# Minibinder variants against glucosamine-6-phosphate deaminase

This site on glucosamine-6-phosphate deaminase from Halalkalibacterium halodurans poses a mixed chemical problem. Glycine-rich loops expose backbone groups that need hydrogen-bond partners once water is displaced, while the surrounding helices present aromatic rings and positively charged side chains. A binder has to reconcile these surfaces within one small fold.

Target sequence: MKIIEAKHFDDMSLKAAQFMIEKIQRDPTITLGLATGGTPQKMYELLINDHRTNGTSYHQVTTFNLDEYIGLDRHDPNSYYTYMHKALFDHIDIRDEQAFLPNGTASNFNAECERYEALIQQRGGIDLQVLGIGANGHIGFNEPGTSFESSTHIVKLTDSTREANARYFNDLSEVPTEAITMGIQSIMNAKEILLLASGKKKADALYQLIHGKVDESFPASVLQRHEQVTIIADREALQKVAVSSN

Starting minibinder: RFTSSFDDEDFVEQVDELLEWALANPDSADGQQLKAMVKENGATMLDEYIDAVKDNFDEPELKAIAERR

Structure prediction before any mutation:
């Protein structure tokens, strides 16, 4: 694992964007694994700015998102489809047929999981996977106890997760109960991994990731087995890790 | 509690505080505007809500919550 220390959230986002831009410029046909959330939003803004000012092209880039909720129309403001279009895709020259998410409204979700996994392989796999990390070590929706051999699959959301999100919906019955996520093996098949983390609440998780045992009780720990992992994290997230550039 | 693969707990907590303030102050124009943004943009655009409060809102208590981080 290579560790790059950033000063704070904005510096982490700048370093992550520069890392992504360099990869895209070297290989304009790159296949990217992308993720949603608050943490990558600033990185995506910087990618858009670079596209607009320096002309970095996404026309031949392929993307695969880690996950999507089951049961949301893709135009629902809570869908990851909508997130990706608002945060990135609508502002760059990527073609719609090159930007993939799992289909959360498929008629057969097991078949969709198989289709998504096969589509990734058909495109030659993911060259660069962007990841976050949960405080409990989850990556994507792969919670503690998920097999390291897992491929794209259906996960159930906890009641506490559903209750916490209920305010963004008209009522609890509209909150998703399941999601489709790339599995841990699906993530590990990427040629290179870029993991981002910010803030002191990530410090224990980064310590476990870097120094802990490889165990399914902490899914991110599997990344110790990957040959090409870069961690970009700020000082608060790295406060429990000795960053000696070694 | 997971709204994405990044586990944005800090952003979630901060937006929750903003929304609780808006609930407690139903006549506030800023509170009403925040609730409308959240309804339109959902749970996935958390940083946008925080930034909008910092940059475009007037209520001192809302701005104090947004600027805490």
């Amino acid at each position: 694992m290579k560790i790059i220390e950033a000063k704070h959230f904005d510096d982490m986002s700048l370093k992550a964007a520069q890392f992504m831009i360099e990869k895209i410029q070297r290989d304009p046909t790159i296949t990217l694994g992308l993720a949603t959330g608050g943490t990558p939003q600033k990185m995506y803004e910087l990618l858009i700015n670079d596209h607009r000012t320096n002309g970095t092209s996404y026309h031949q880039v392929t993307t695969f998102n880690l996950d999507e909720y089951i049961g949301l129309d893709r135009h629902d403001p809570n869908s990851y489809y909508t997130y990706m279009h608002k945060a990135l895709f609508d502002h760059i020259d990527i073609r719609d047929e090159q930007a993939f998410l799992p289909n959360g409204t498929a008629s057969n979700f097991n078949a969709e999981c198989e289709r998504y996994e096969a589509l990734i392989q058909q495109r030659g796999g993911i060259d660069l996977q962007v990841l976050g990390i949960g405080a409990n070590g989850h990556i994507g929706f792969n919670e503690p106890g998920t097999s390291f051999e897992s491929s794209t699959h259906i996960v159930k959301l906890t009641d506490s997760t559903r209750e916490a999100n209920a305010r963004y919906f008209n009522d609890l019955s509209e909150v998703p109960t399941e999601a489709i996520t790339m599995g841990i093996q699906s993530i590990m098949n990427a040629k290179e991994i870029l993991l981002l983390a910010s803030g002191k609440k990530k410090a224990d998780a980064l310590y476990q990731l870097i120094h802990g045992k490889v165990d399914e009780s902490f899914p991110a720990s599997v990344l110790q087995r990957h040959e090409q992992v870069t961690i970009i994290a700020d000082r608060e997230a790295l406060q429990k890790v000795a960053v000696s550039s070694n | 509690r997971f709204t994405s693969s990044f586990d944005d707990e800090d952003f979630v907590e901060q937006v929750d505080e903003l929304l609780e303030w808006a609930l407690a102050n139903p006549d506030s124009a800023d509170g009403q505007q925040l609730k409308a943004m959240v309804k339109e943009n959902g749970a996935t655009m958390l940083d946008e809500y925080i930034d909008a409060v910092k940059d475009n809102f007037d209520e001192p208590e809302l701005k104090a919550i947004a600027e805490r981080r």

All structures and binding effects here are a prediction model's estimates, presumably sensible but never measured. Each mutant is made from, and compared with, the working design, meaning the best one up to that point.

1. According to the structural model, G42F decreases binding to the target. Binder G42 lies in the loop after helix 2 and only grazes target P77, N78 and Y168. The mutant cannot be placed reliably, so its contacts are unknown. The loop may need glycine's backbone freedom, or may lack room for a ring.

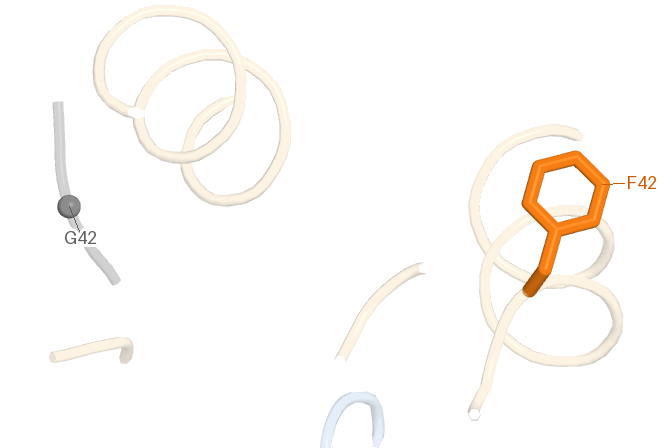
G42F is shown with the old binder laid onto the new pose, old residue in gray and new in orange, with no target residue (otherwise blue) close enough to draw. The close-ups each come from a single predicted structure, whose polar contacts are dashed; the description keeps to bonds found in a majority of the models.

2. M45V+D47H is predicted to harm binding. Binder loop residue M45 rests against target Y83 and K86, while D47, in helix 3, touches target Q41 and hydrogen-bonds to it through the backbone. No dependable pose emerges for the mutant. Valine may lack methionine's reach, and any relief from removing a negative charge near target E45 appears insufficient, but neither edit is tested alone.

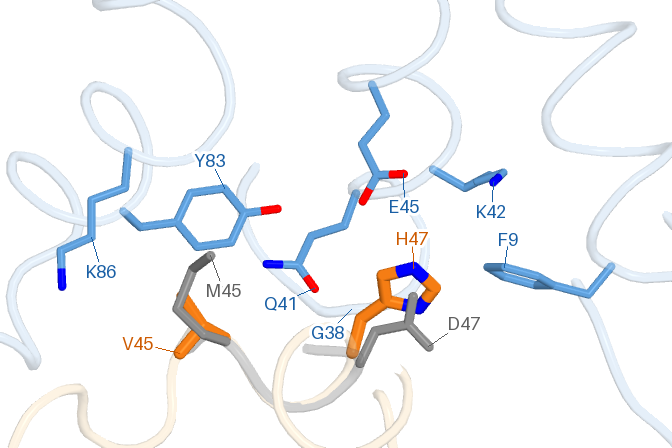
M45V+D47H is shown with target F9, G38, Q41, K42, E45, Y83 and K86.

3. Following S5T+G42H, the modelled complex is less stable. Binder S5, in the N-terminal loop, lies against target G140, and G42 makes only glancing contact. Where their replacements sit is uncertain. A second setback with a ring at position 42 fits a need for glycine or a small residue, although threonine's extra methyl could also contribute.

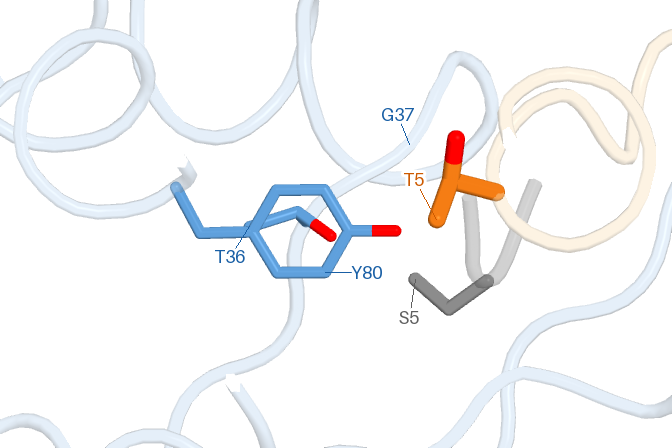
S5T is shown with target T36, G37 and Y80, with the old binder laid onto the new pose.

4. With E13N, predicted affinity declines from that of the working design. Binder E13, in helix 1, forms a salt bridge with target K201. Asparagine is shorter and neutral, so losing that attraction is the likely cause, though the mutant's geometry is too uncertain to confirm it.

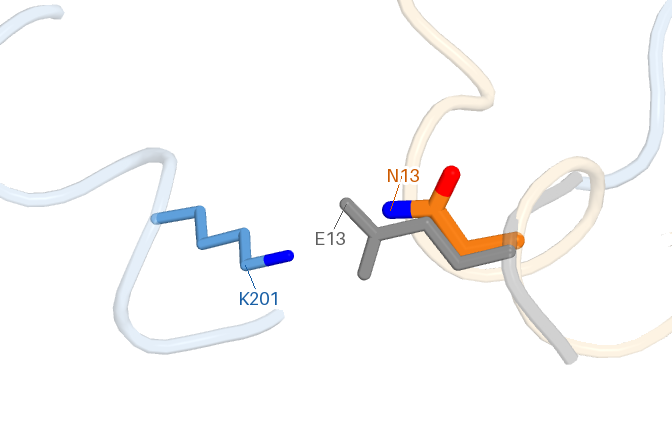
E13N is shown with target K201.

5. For F6L+D7I, computed binding is lower. Binder loop residue F6 nestles among target A35, T39, P40, L131, G132 and L196. Its neighbor D7 touches target G134 and hydrogen-bonds to the backbone of A135, and both binder residues bond through their backbones to target K202. The model finds no convincing arrangement for the mutant. Leucine probably fills the pocket less fully, and isoleucine's side chain cannot accept a hydrogen bond, so either edit could be responsible.

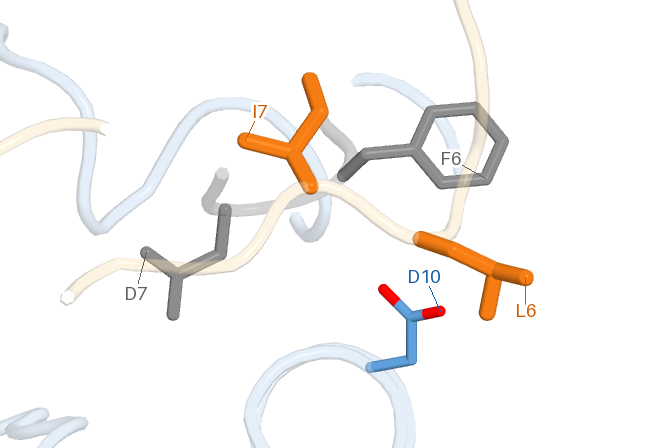
F6L+D7I is shown with target D10, with the old binder superimposed on the new pose.

6. The expected effect of S4M+L19E on binding is unfavorable. Binder loop residue S4 hydrogen-bonds to the backbone of target T36, and L19, in helix 1, brushes target R167 and Y168. Glutamate might seem a natural partner for that arginine, but there is no trustworthy pose to support such a pairing. The lost hydroxyl or the charge replacing a hydrophobic helix residue could explain the decline. The starting sequence remains the working design.

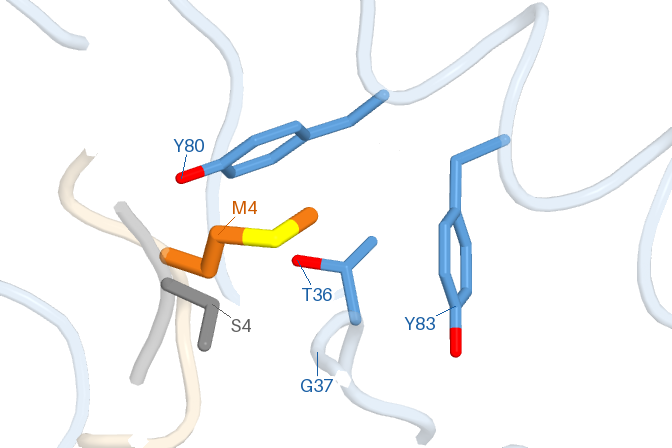
S4M is shown with target T36, G37, Y80 and Y83.

7. According to the model, T3L+T44L greatly increases binding. Both binder positions are in loops. L3 keeps threonine's backbone hydrogen bond to target Y80, adds one to Y69 and leans against N165. Binder L44 gives up contact with target N78 but stays on Y80 and Y83, whose rings plausibly suit leucine better than a small polar side chain. Elsewhere, binder S5 gains packing and hydrogen bonds with target T36, and binder D47 is no longer close to target E45. The gain belongs to the pair, and both edits are carried forward.

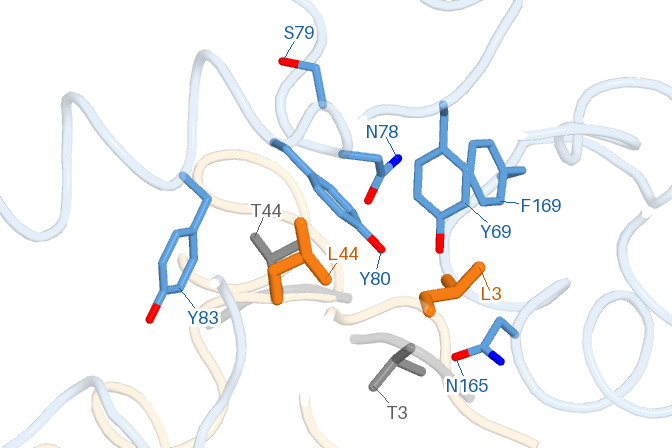
T3L+T44L is shown with target Y69, N78, S79, Y80, Y83, N165 and F169.

8. D8T+M45Q is predicted to be very harmful to binding. Binder loop residue D8 sits against target G37 and G38, hydrogen-bonding to the backbones of G38 and T39 and to the T39 side chain. Binder M45 spans target Q41, Y83, K86 and A87. Neither replacement can be located with confidence. Threonine is probably a poor substitute for a carboxylate held by backbone amides, and glutamine makes a packing residue more polar, but their shares of the loss are unknown.

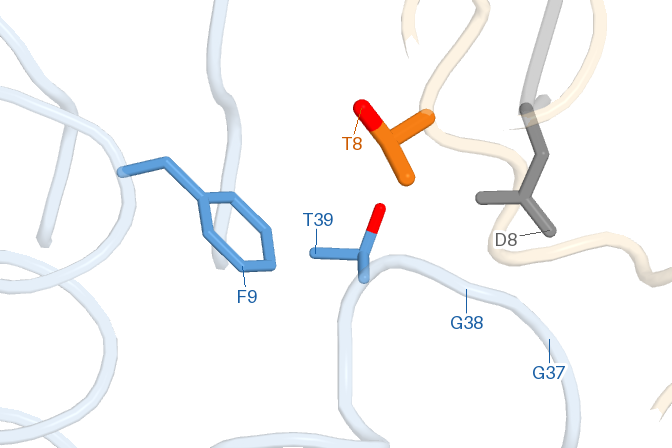
D8T is shown with target F9, G37, G38 and T39.

9. Following S4L+S5D, the predicted complex is about equally stable. Binder position 4 now only skims the target, near G37, Y80 and F141, whether serine or leucine. Binder S5 contacts target A35 and T36 and hydrogen-bonds to T36 and D67. Its replacement, D5, keeps a bond to the target T36 backbone and touches A35 and L66, but brings its charge close to D67. New backbone hydrogen bonds from binder R1 to target T161 and N165, and from binder F2 to N165, may offset that cost. Neither edit is kept.

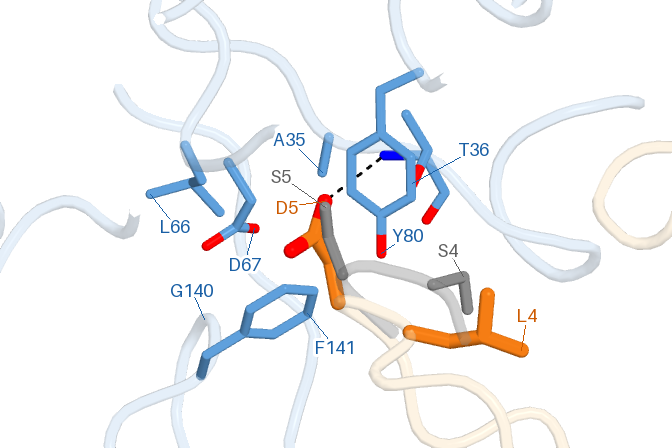
S4L+S5D is shown with target A35, T36, L66, D67, Y80, G140 and F141.

10. With E20D+D47Q, predicted affinity improves over the working design. In binder helix 1, D20 preserves the salt bridge to target R167 with a shorter side chain, and binder L19 now settles against that arginine. Binder Q47 retains the packing and backbone hydrogen bond with target Q41 but loses the salt bridge that D47 makes with target K42. A closer fit around R167 may outweigh this loss, though the edits are not separated. Both enter the working design.

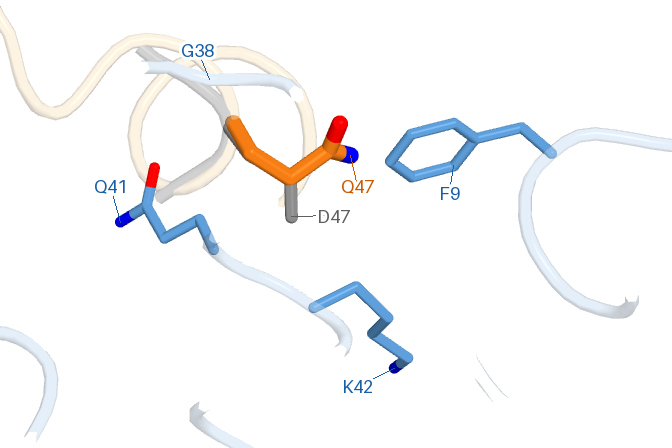
D47Q is shown with target F9, G38, Q41 and K42.

11. For A43L+L46Y, computed binding is roughly steady. Binder loop position 43 keeps its backbone hydrogen bond to target N78 while its packing shifts from Y168 to F169. In helix 3, binder L46 makes only faint contact, whereas Y46 lies against target G37 and G38. Losses elsewhere, including the bond from binder D7 to the target A135 backbone, may cancel the added packing. The working design is unchanged.

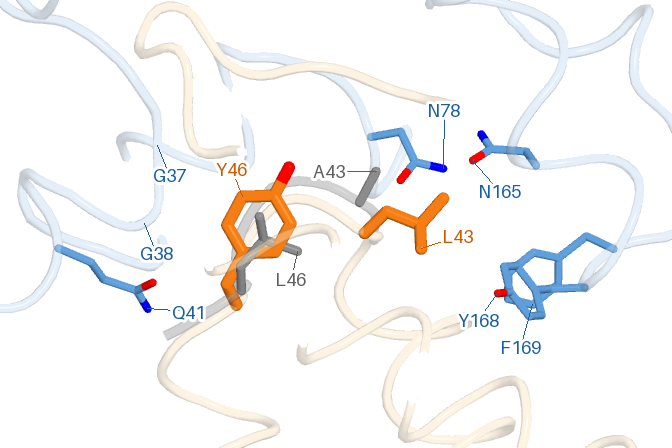
A43L+L46Y is shown with target G37, G38, Q41, N78, N165, Y168 and F169.

12. The expected effect of L19Y+E48S on binding is unfavorable. Binder L19 contacts target R167 and Y168, but Y19 keeps only R167. In helix 3, binder S48 forms a hydrogen bond to target Q41, which E48 hardly reaches. Binder S4 and S5 also lose contacts with target T36, although S4 gains bonds to target D67 and G140. Together with mutant 6, this suggests that leucine suits position 19, though a second edit clouds both comparisons.

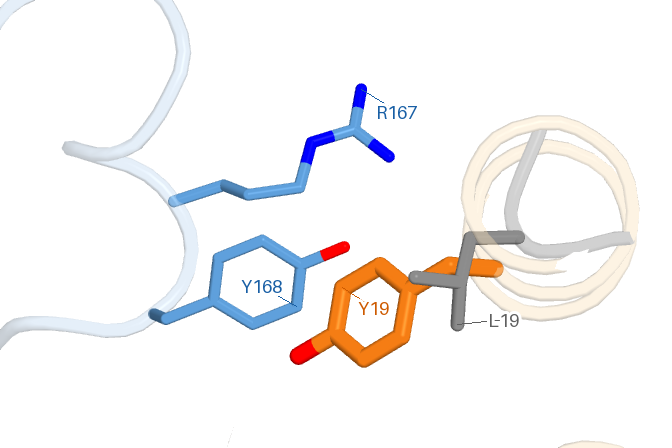
L19Y is shown with target R167 and Y168.

13. According to the model, K39H+E40Q leaves binding essentially unaffected. Both positions are in binder helix 2. Residue 39 scarcely meets target P77 before or after, and residue 40 bonds to target K86 through its backbone, which glutamine preserves. These side chains probably contribute little to the interface. A new salt bridge from binder R1 to target E143 brings no evident net gain, and the edits are dropped.

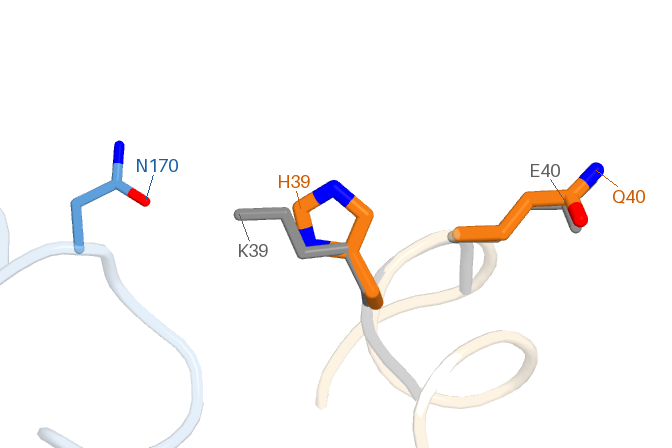
K39H+E40Q is shown with target N170.

14. M45D+Q47D is predicted to harm binding severely. Binder M45 lies across target Q41, Y83 and K86, and binder Q47 also engages Q41. The mutant has no reliable bound arrangement. Since earlier working designs carry aspartate at 47, suspicion falls mainly on M45D, which puts a short, charged group at a packing position. All three mutants that replace M45 fare worse, though none changes it alone.

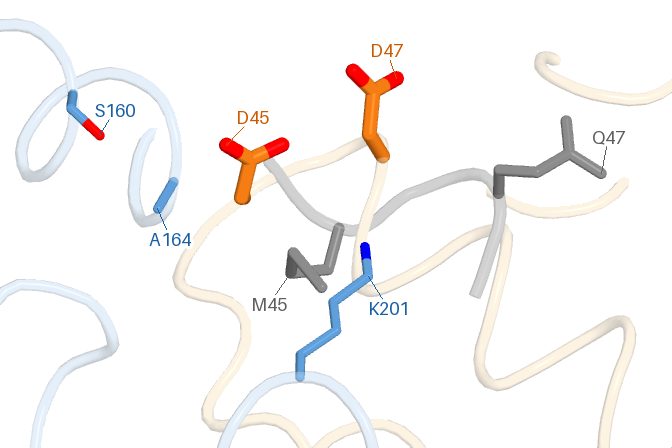
M45D+Q47D is shown with target S160, A164 and K201, with the old binder laid onto the new pose.

15. Following L3V, the modelled complex is slightly more stable. Binder L3 makes backbone hydrogen bonds to target Y69 and Y80 and rests on N165, whereas V3 only brushes these residues and A164. Binder S5 and F6 also lose backbone hydrogen bonds with target T36. The contacts do not explain this small gain. The edit is kept.

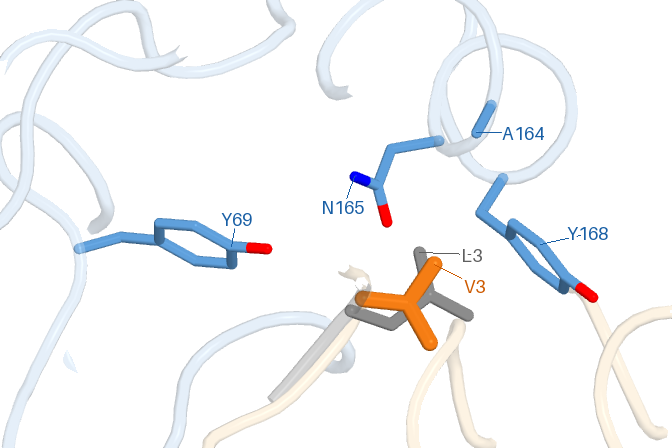
L3V is shown with target Y69, A164, N165 and Y168.

The best design overall is mutant 15, which differs from the start by T3V+E20D+T44L+D47Q. It is predicted to bind far better than the start, and its interface is modelled with moderate confidence.

Final sequence: RFVSSFDDEDFVEQVDELLDWALANPDSADGQQLKAMVKENGALMLQEYIDAVKDNFDEPELKAIAERR

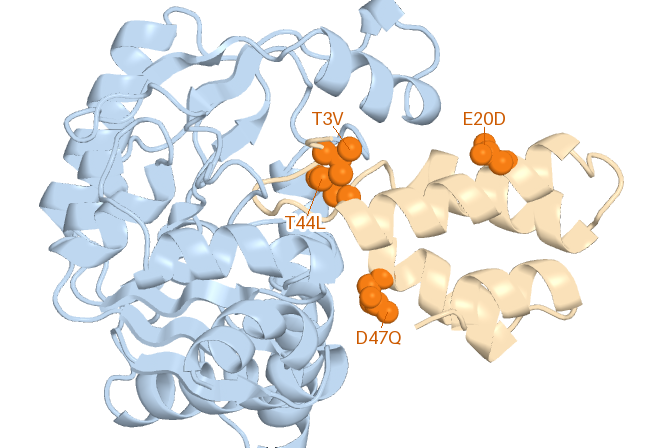
The whole final complex is shown with the target in pale blue, the binder in pale orange and the side chains that differ from the start as orange spheres.

The predictions favor a binder whose N-terminal loop places an aromatic F6 in the pocket lined by target P40, L131 and L196, followed by carboxylates at D7 and D8 that meet backbone groups in the target's glycine-rich loops. Along helix 1 they favor acidic residues: binder E9, D10 and E13 pair with target K201, and binder D16 and D20 with target R167. Of these positions, only E13 is tested by a single edit.

Against target Y80 and Y83, the favored binder side chains are hydrophobic, with leucine at 44 and a long methionine at 45 that also reaches target Q41 and K86. The best design also has leucine at 19 and neutral glutamine at 47, although all four choices rest on paired edits. At position 3, valine has a slight edge over leucine.

The predictions argue against rings at binder position 42, removing the charge at 13, disturbing F6, D7 or D8, and shorter or polar residues at 45. Binder positions 39, 40, 43 and 46 tolerate the replacements tried, but the extra bulk at 43 and 46 brings no predicted gain in binding.